Designing a minibinder against a Halobacteriales nucleotidyltransferase domain-containing protein

Target sequence: MRDDEHLGMVQTDDSAVERVELDRLRSYLDQERVVFAILFGSHARGTAGPDSDVDIALRFPETLDARERFQLRNQIDADLQQYAEEFVDVSDIEQLPTAVAHAALQDGLLLTGDEQAVETYHEQIKDEYESTVDERKRQQREFIDRLASGDV

Starting binder, 89 residues: DDDDDDDDKKKKKKILRAILRLLRRAIDEEESDDSDSSSSDDIEFILYILTQAFFRLFGDDDDFLVIFRPYRAYRRARVRARLRARRRR

Modelled complex:
């Protein structure tokens, strides 16, 4: 009991080391067209199982239009698969529901990017999360009405 | 004055069914012999635009998962198709 140094041969679960190559993910995502990248979900919380997706949220520059963002996300999505054994799911953070984006910014692991840009976006999302219920209902109604009339 | 909640729920359910039909068809197209076509990329972009607006506006709605789960399955199928195309080269 006195020789605590012999007690400490903790077998590291190789799932964490082998499942996600974080340094390679960071190096790939460190590029001009990615303002910041956040790992969120079960891997960021430390609750990931063998079938858990690797959830990554990206902030794209405002200069990219919708098709450019779509194409870049798809390229990154496919390229990152080589760095994890689980499926890597890449999202544009502006496409996430506000509650999900807020949780990712609050609890996620920053992979790369300017911390000032992250904090600025976090404050924006925090304000939206707390103050937009009535306006969201109005926008939801307009969206429904436009698509329903267009569908028929 | 605002809206009738019953009418909005009916219209939303029609939109949900239409998105689900598009997703089902898109997933079935990925299983066909006609993979890797440029029409698959165009369909994926249309679904991206439609689901982006829906997720942004209805992310807190109970019906969110009705679309979100099939959409994630479709995304996995598209990523796998792109990786298969890279290996065939």

The target is a nucleotidyltransferase domain-containing protein from Halobacteriales, and the sequence may cover just one domain. All structures and binding effects described here are computed, and none has been measured.

Three binder helices meet the site. Helix 1 lies against target I144 and D145. Helix 2 runs from target A66, R67 and F70, past Q95, to Q140 and F143. Helix 3 turns its arginines toward an acidic surface formed by target D53, D55, D77, D79 and D89. Each trial alters the best design so far, which at first is the starting binder.

Trial 1 builds the D8E, F55V and R82I variant, which is predicted to be a weaker binder than the start. In helix 3, binder R82 hydrogen bonds to target N74, whereas isoleucine has no polar group and only grazes target A78. Binder E8 in helix 1 stays marginal, and V55 in helix 2 rests on target P97. The lost bond is a plausible cause, though the changes are not separated.

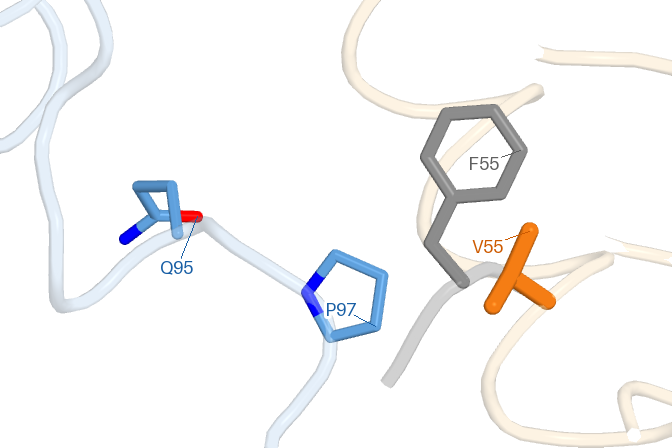
F55V beside target Q95 and P97, with the old side chain in gray, the new one in orange and target residues in blue. Dashes in these pictures mark polar contacts in a single prediction; the text goes by what most predictions agree on, which may be fewer bonds.

Carrying K11I, R76W and V79F in trial 2, the modelled complex appears far less stable than the start. Binder K11 in helix 1 and R76 in helix 3 ordinarily form salt bridges with target D145 and D53, respectively, while V79 fits against target D77, Q81 and F87. The variant cannot be placed reliably, so lost charge pairing and crowding are only possible explanations.

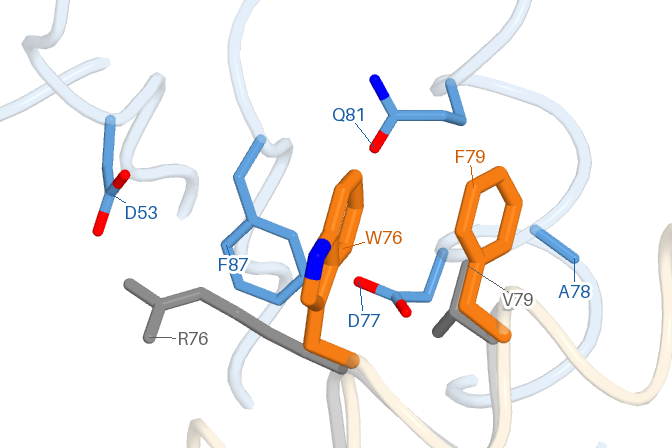
V79F and R76W with target D53, D77, A78, Q81 and F87.

In trial 3, the D8L variant's predicted affinity probably rises above that of the start. Binder D8 in helix 1 hardly reaches target R141 and I144, but leucine settles against target Q140 and I144. A nonpolar side chain likely suits that isoleucine better than a carboxylate does. Binder R56 also gains a hydrogen bond to the backbone of target E94. D8L is carried forward.

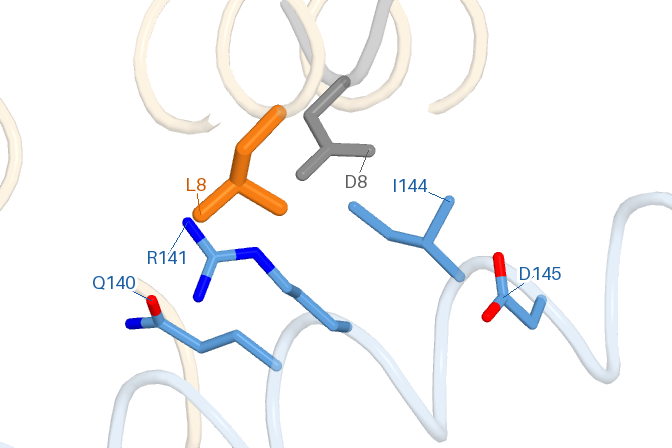
D8L with target Q140, R141, I144 and D145.

Trial 4 assesses L8K, Y48F and R56I; the binder is predicted to underperform the best design so far by a wide margin. Lysine puts a charge where L8 meets target I144. In helix 2, phenylalanine lacks the hydroxyl with which Y48 bonds to target Q95, and isoleucine cannot reproduce the bond from R56 to target E94. With no dependable model of the complex, the loss cannot be traced to any one change.

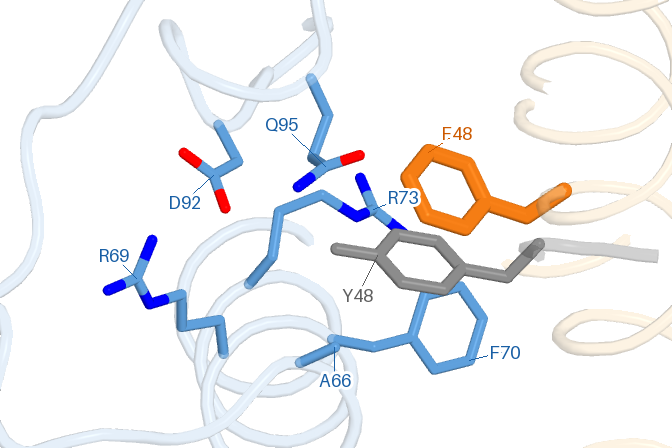
Y48F with target A66, R69, F70, R73, D92 and Q95.

Trial 5 builds the D5S, Y48V and D60Y variant, predicted to bind neither more strongly nor more weakly than the best design so far. Binder D60, in the loop after helix 2, only skims target R136. Tyrosine there lies against target T98, Y129 and R136 and bonds to the E128 backbone, while binder G59 gains a backbone hydrogen bond with target A99. However, S5 loses the salt bridge to target K137, V48 loses the bond to target Q95, and binder R75 loses its salt bridges. Gains and losses may cancel, and the changes are not kept.

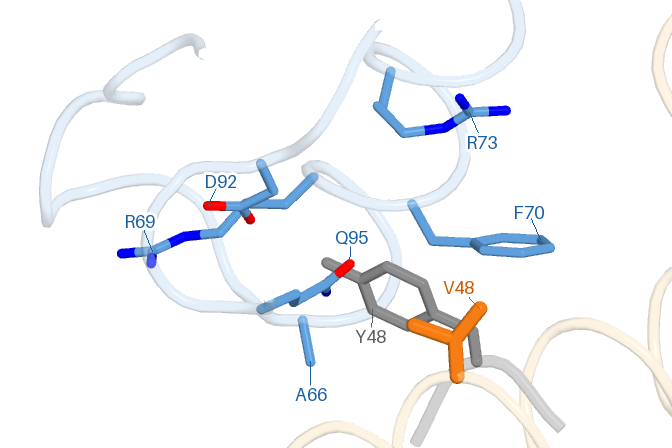
Y48V with target A66, R69, F70, R73, D92 and Q95.

With F45L in trial 6, the computed complex appears much less stable than that of the best design so far. Binder F45 in helix 2 spans target A66, R67 and F70, whereas leucine reaches only F70. Since this is the sole change, it suggests that being hydrophobic is not enough here and that the broad ring is needed to cover the patch.

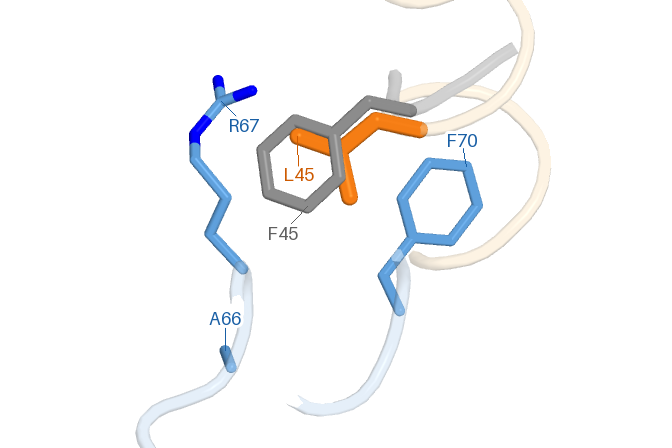
F45L with target A66, R67 and F70.

In trial 7, with K12E, R75Y and L83Q, predicted affinity probably sinks far below that of the best design so far. Binder R75 in helix 3 pairs with target D77 and D89, a role that neutral tyrosine cannot fill. L83Q makes the contact with target A78 and Q81 more polar, and K12E reverses a charge at the edge of the interface, near target I144. The variant's placement is uncertain, so its contacts cannot show which change matters.

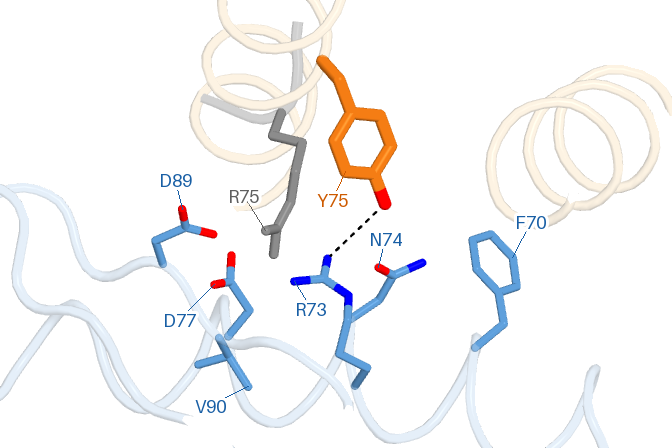
R75Y with target F70, R73, N74, D77, D89 and V90.

Trial 8 assesses R76K; the binder is expected to perform like the best design so far. At this helix 3 position, lysine preserves both the salt bridge to target D53 and the contact with target F87. Either long, positive side chain seems to serve, and R76 stays.

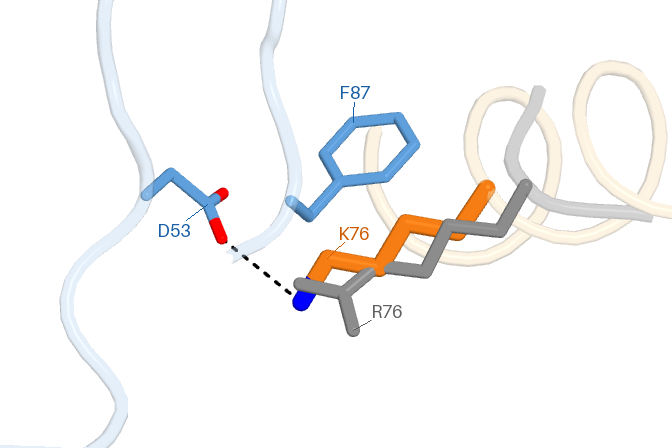
R76K with target D53 and F87.

Trial 9 builds R88A into the best design so far, and predicted binding is neither stronger nor weaker. Near the end of helix 3, neither arginine nor alanine makes lasting contact with the target, which likely explains the tie. A new contact between binder L50 and target L147 brings no evident benefit, and the change is not kept.

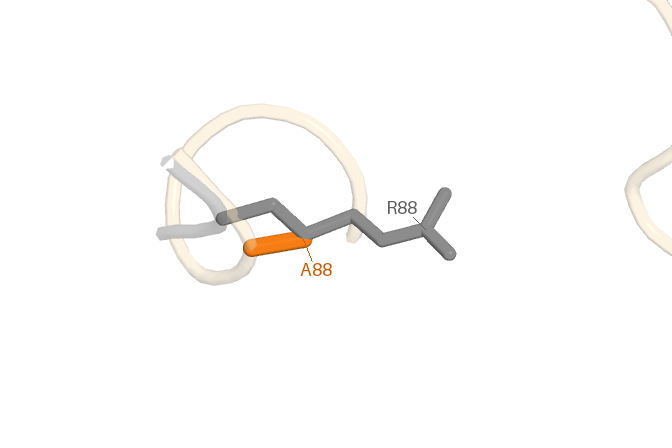
R88A, with no target residue close enough to be drawn.

Carrying F45E, R72K and R86H in trial 10, the modelled complex appears far less stable than that of the best design so far. Binder E45 forms a salt bridge with target R67 and still touches F70, but no longer covers A66. In helix 3, K72 pairs with target D55 and D89 as well as arginine's partner D53, while H86 loses the salt bridge to target D79. Given trial 6, the missing ring is a likely contributor, and the new charge pairs do not make up for the losses.

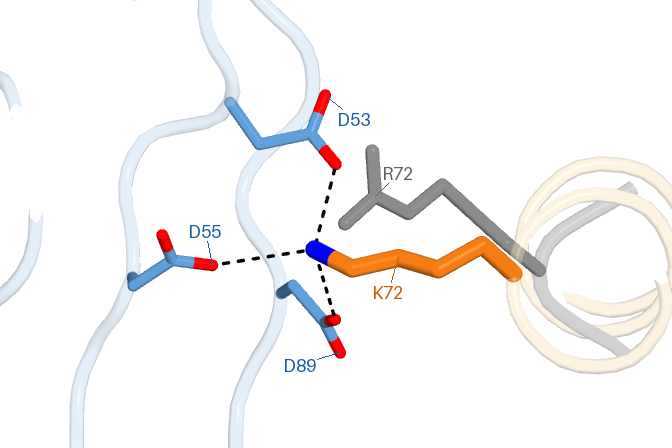
R72K with target D53, D55 and D89.

In trial 11, the F58L, G59E and L83F variant's computed affinity probably falls far below that of the best design so far. Binder F58 at the end of helix 2 lies against target Q140, F143 and I144, of which leucine retains only Q140. Loop residue E59 meets target P97 and bonds to the T98 backbone, and F83 trades target A78 for Q82. Binder D5 also loses its salt bridge to target K137. Thinner hydrophobic packing at position 58 may be responsible, but it is not tested alone.

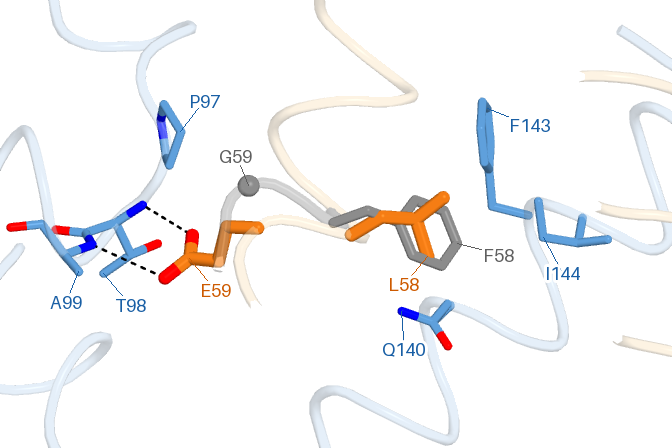
F58L and G59E with target P97, T98, A99, Q140, F143 and I144.

Trial 12 assesses R75L; the binder is predicted to fall well short of the best design so far. Although binder R75 sits near the like charge of target R73, it bridges target D77 and D89 and hydrogen bonds to the V90 backbone. Leucine gives up these bonds and merely brushes R73. This single change suggests that the polar network is worth much more than any relief from repulsion.

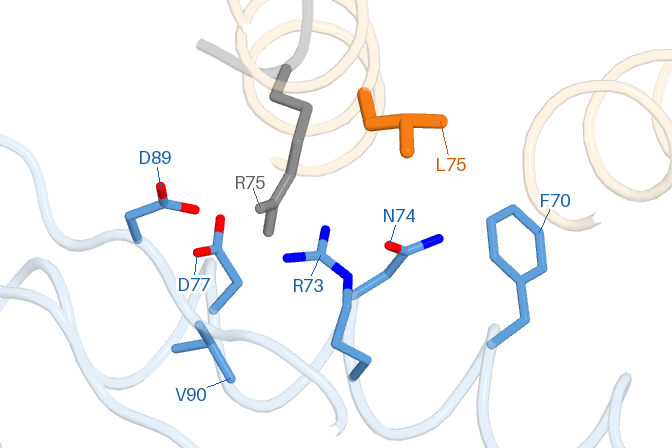
R75L with target F70, R73, N74, D77, D89 and V90.

Trial 13 builds the D4F variant, which is modelled as neither a stronger nor a weaker binder than the best design so far. Early in helix 1, phenylalanine leans on target R141, which aspartate scarcely reaches. The added contact may be too peripheral to matter, and D4 stays.

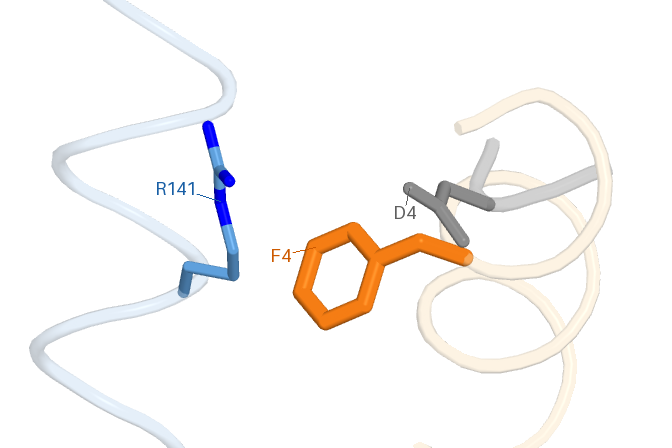
D4F with target R141, the old binder laid onto the new pose.

With Q52G, F55Y and D60Q in trial 14, the predicted complex appears more stable than that of the best design so far. Binder Q60 extends from the loop onto target T98, Y129 and R136, hydrogen bonding to R136 and to the backbones of E128 and Y129. Unlike aspartate, its amide can donate hydrogen bonds as well as accept them. In helix 2, Y55 adds target L96 to its contact with P97, while G52 largely lets go of target Q95. Binder G59 bonds to the target A99 backbone, and F64 reaches target V100. Closer loop contact, here with Y48 retained, may explain the gain, but no change is isolated. All three are carried forward.

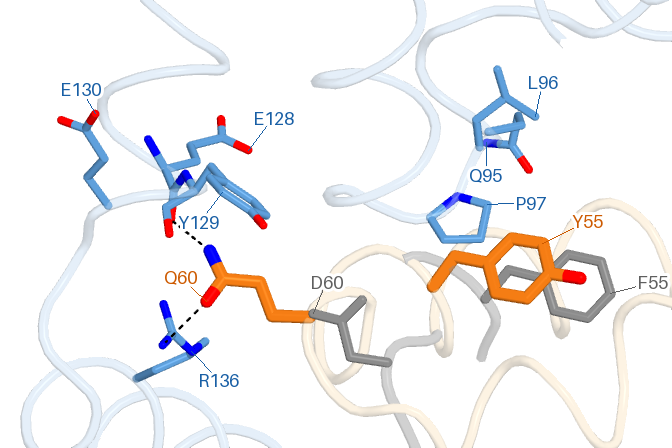
D60Q and F55Y with target Q95, L96, P97, E128, Y129, E130 and R136.

In trial 15, with D1S, R56K and F68Y, predicted affinity probably stays level with the best design so far. Binder position 1 has no steady partner either way. K56 loses the hydrogen bond to the target E94 backbone, while Y68 in helix 3 adds target V100 to its contact with P97. These effects may be small or may offset each other, and the changes are not kept.

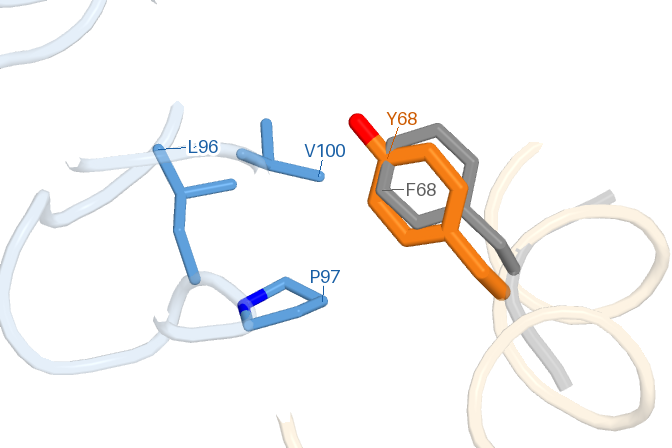
F68Y with target L96, P97 and V100.

Trial 16 assesses R82Y; the binder is predicted to underperform the best design so far. Tyrosine rests on target A78 and abandons arginine's hydrogen bond to target N74. The links from binder G59 to target A99 and from binder R75 to target D77 also disappear. Together with trial 1, this suggests that position 82 benefits from a long polar side chain that reaches N74.

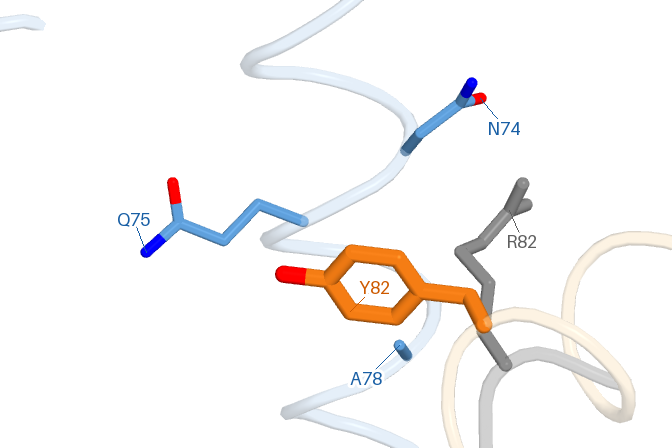
R82Y with target N74, Q75 and A78.

The best design overall comes from trial 14 and carries D8L, Q52G, F55Y and D60Q. It is predicted to bind far better than the start, and its interface is modelled with confidence.

Final sequence: DDDDDDDLKKKKKKILRAILRLLRRAIDEEESDDSDSSSSDDIEFILYILTGAFYRLFGQDDDFLVIFRPYRAYRRARVRARLRARRRR

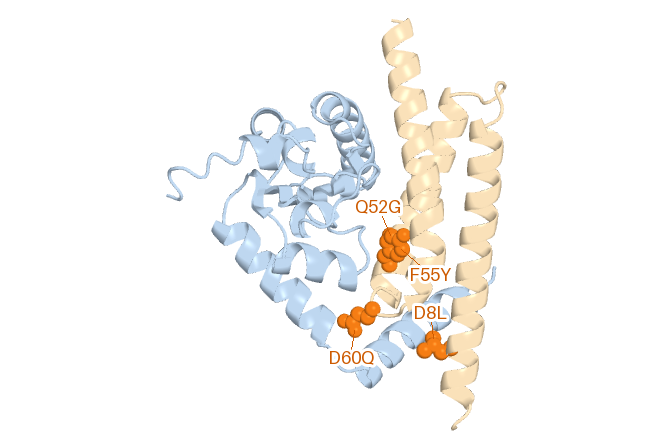
The whole final complex, with the target in pale blue, the binder in pale orange and the side chains that differ from the start as orange spheres.

For this target, the predictions most clearly favor an aromatic ring at binder position 45, covering target A66, R67 and F70, and arginine at position 75, pairing with target D77 and D89. Leucine at either position carries a large predicted cost. They also favor arginine at position 82, facing target N74. Positive side chains at binder positions 72, 76 and 86 match the target's acidic surface, and lysine does as well as arginine at 76.

Toward the other end of the site, the predictions favor leucine over aspartate at binder position 8, near target Q140 and I144. They favor binder G52, Y55 and Q60 as a set, with the loop bonding to the target backbone at A99, E128 and Y129. Keeping binder Y48 and F58 also looks sensible, though that evidence comes from combined changes. The predictions argue against shrinking the ring at position 45 or swapping the arginines at 75 and 82 for hydrophobic or aromatic residues, and they show little to gain from the substitutions tried at binder positions 1, 4 and 88.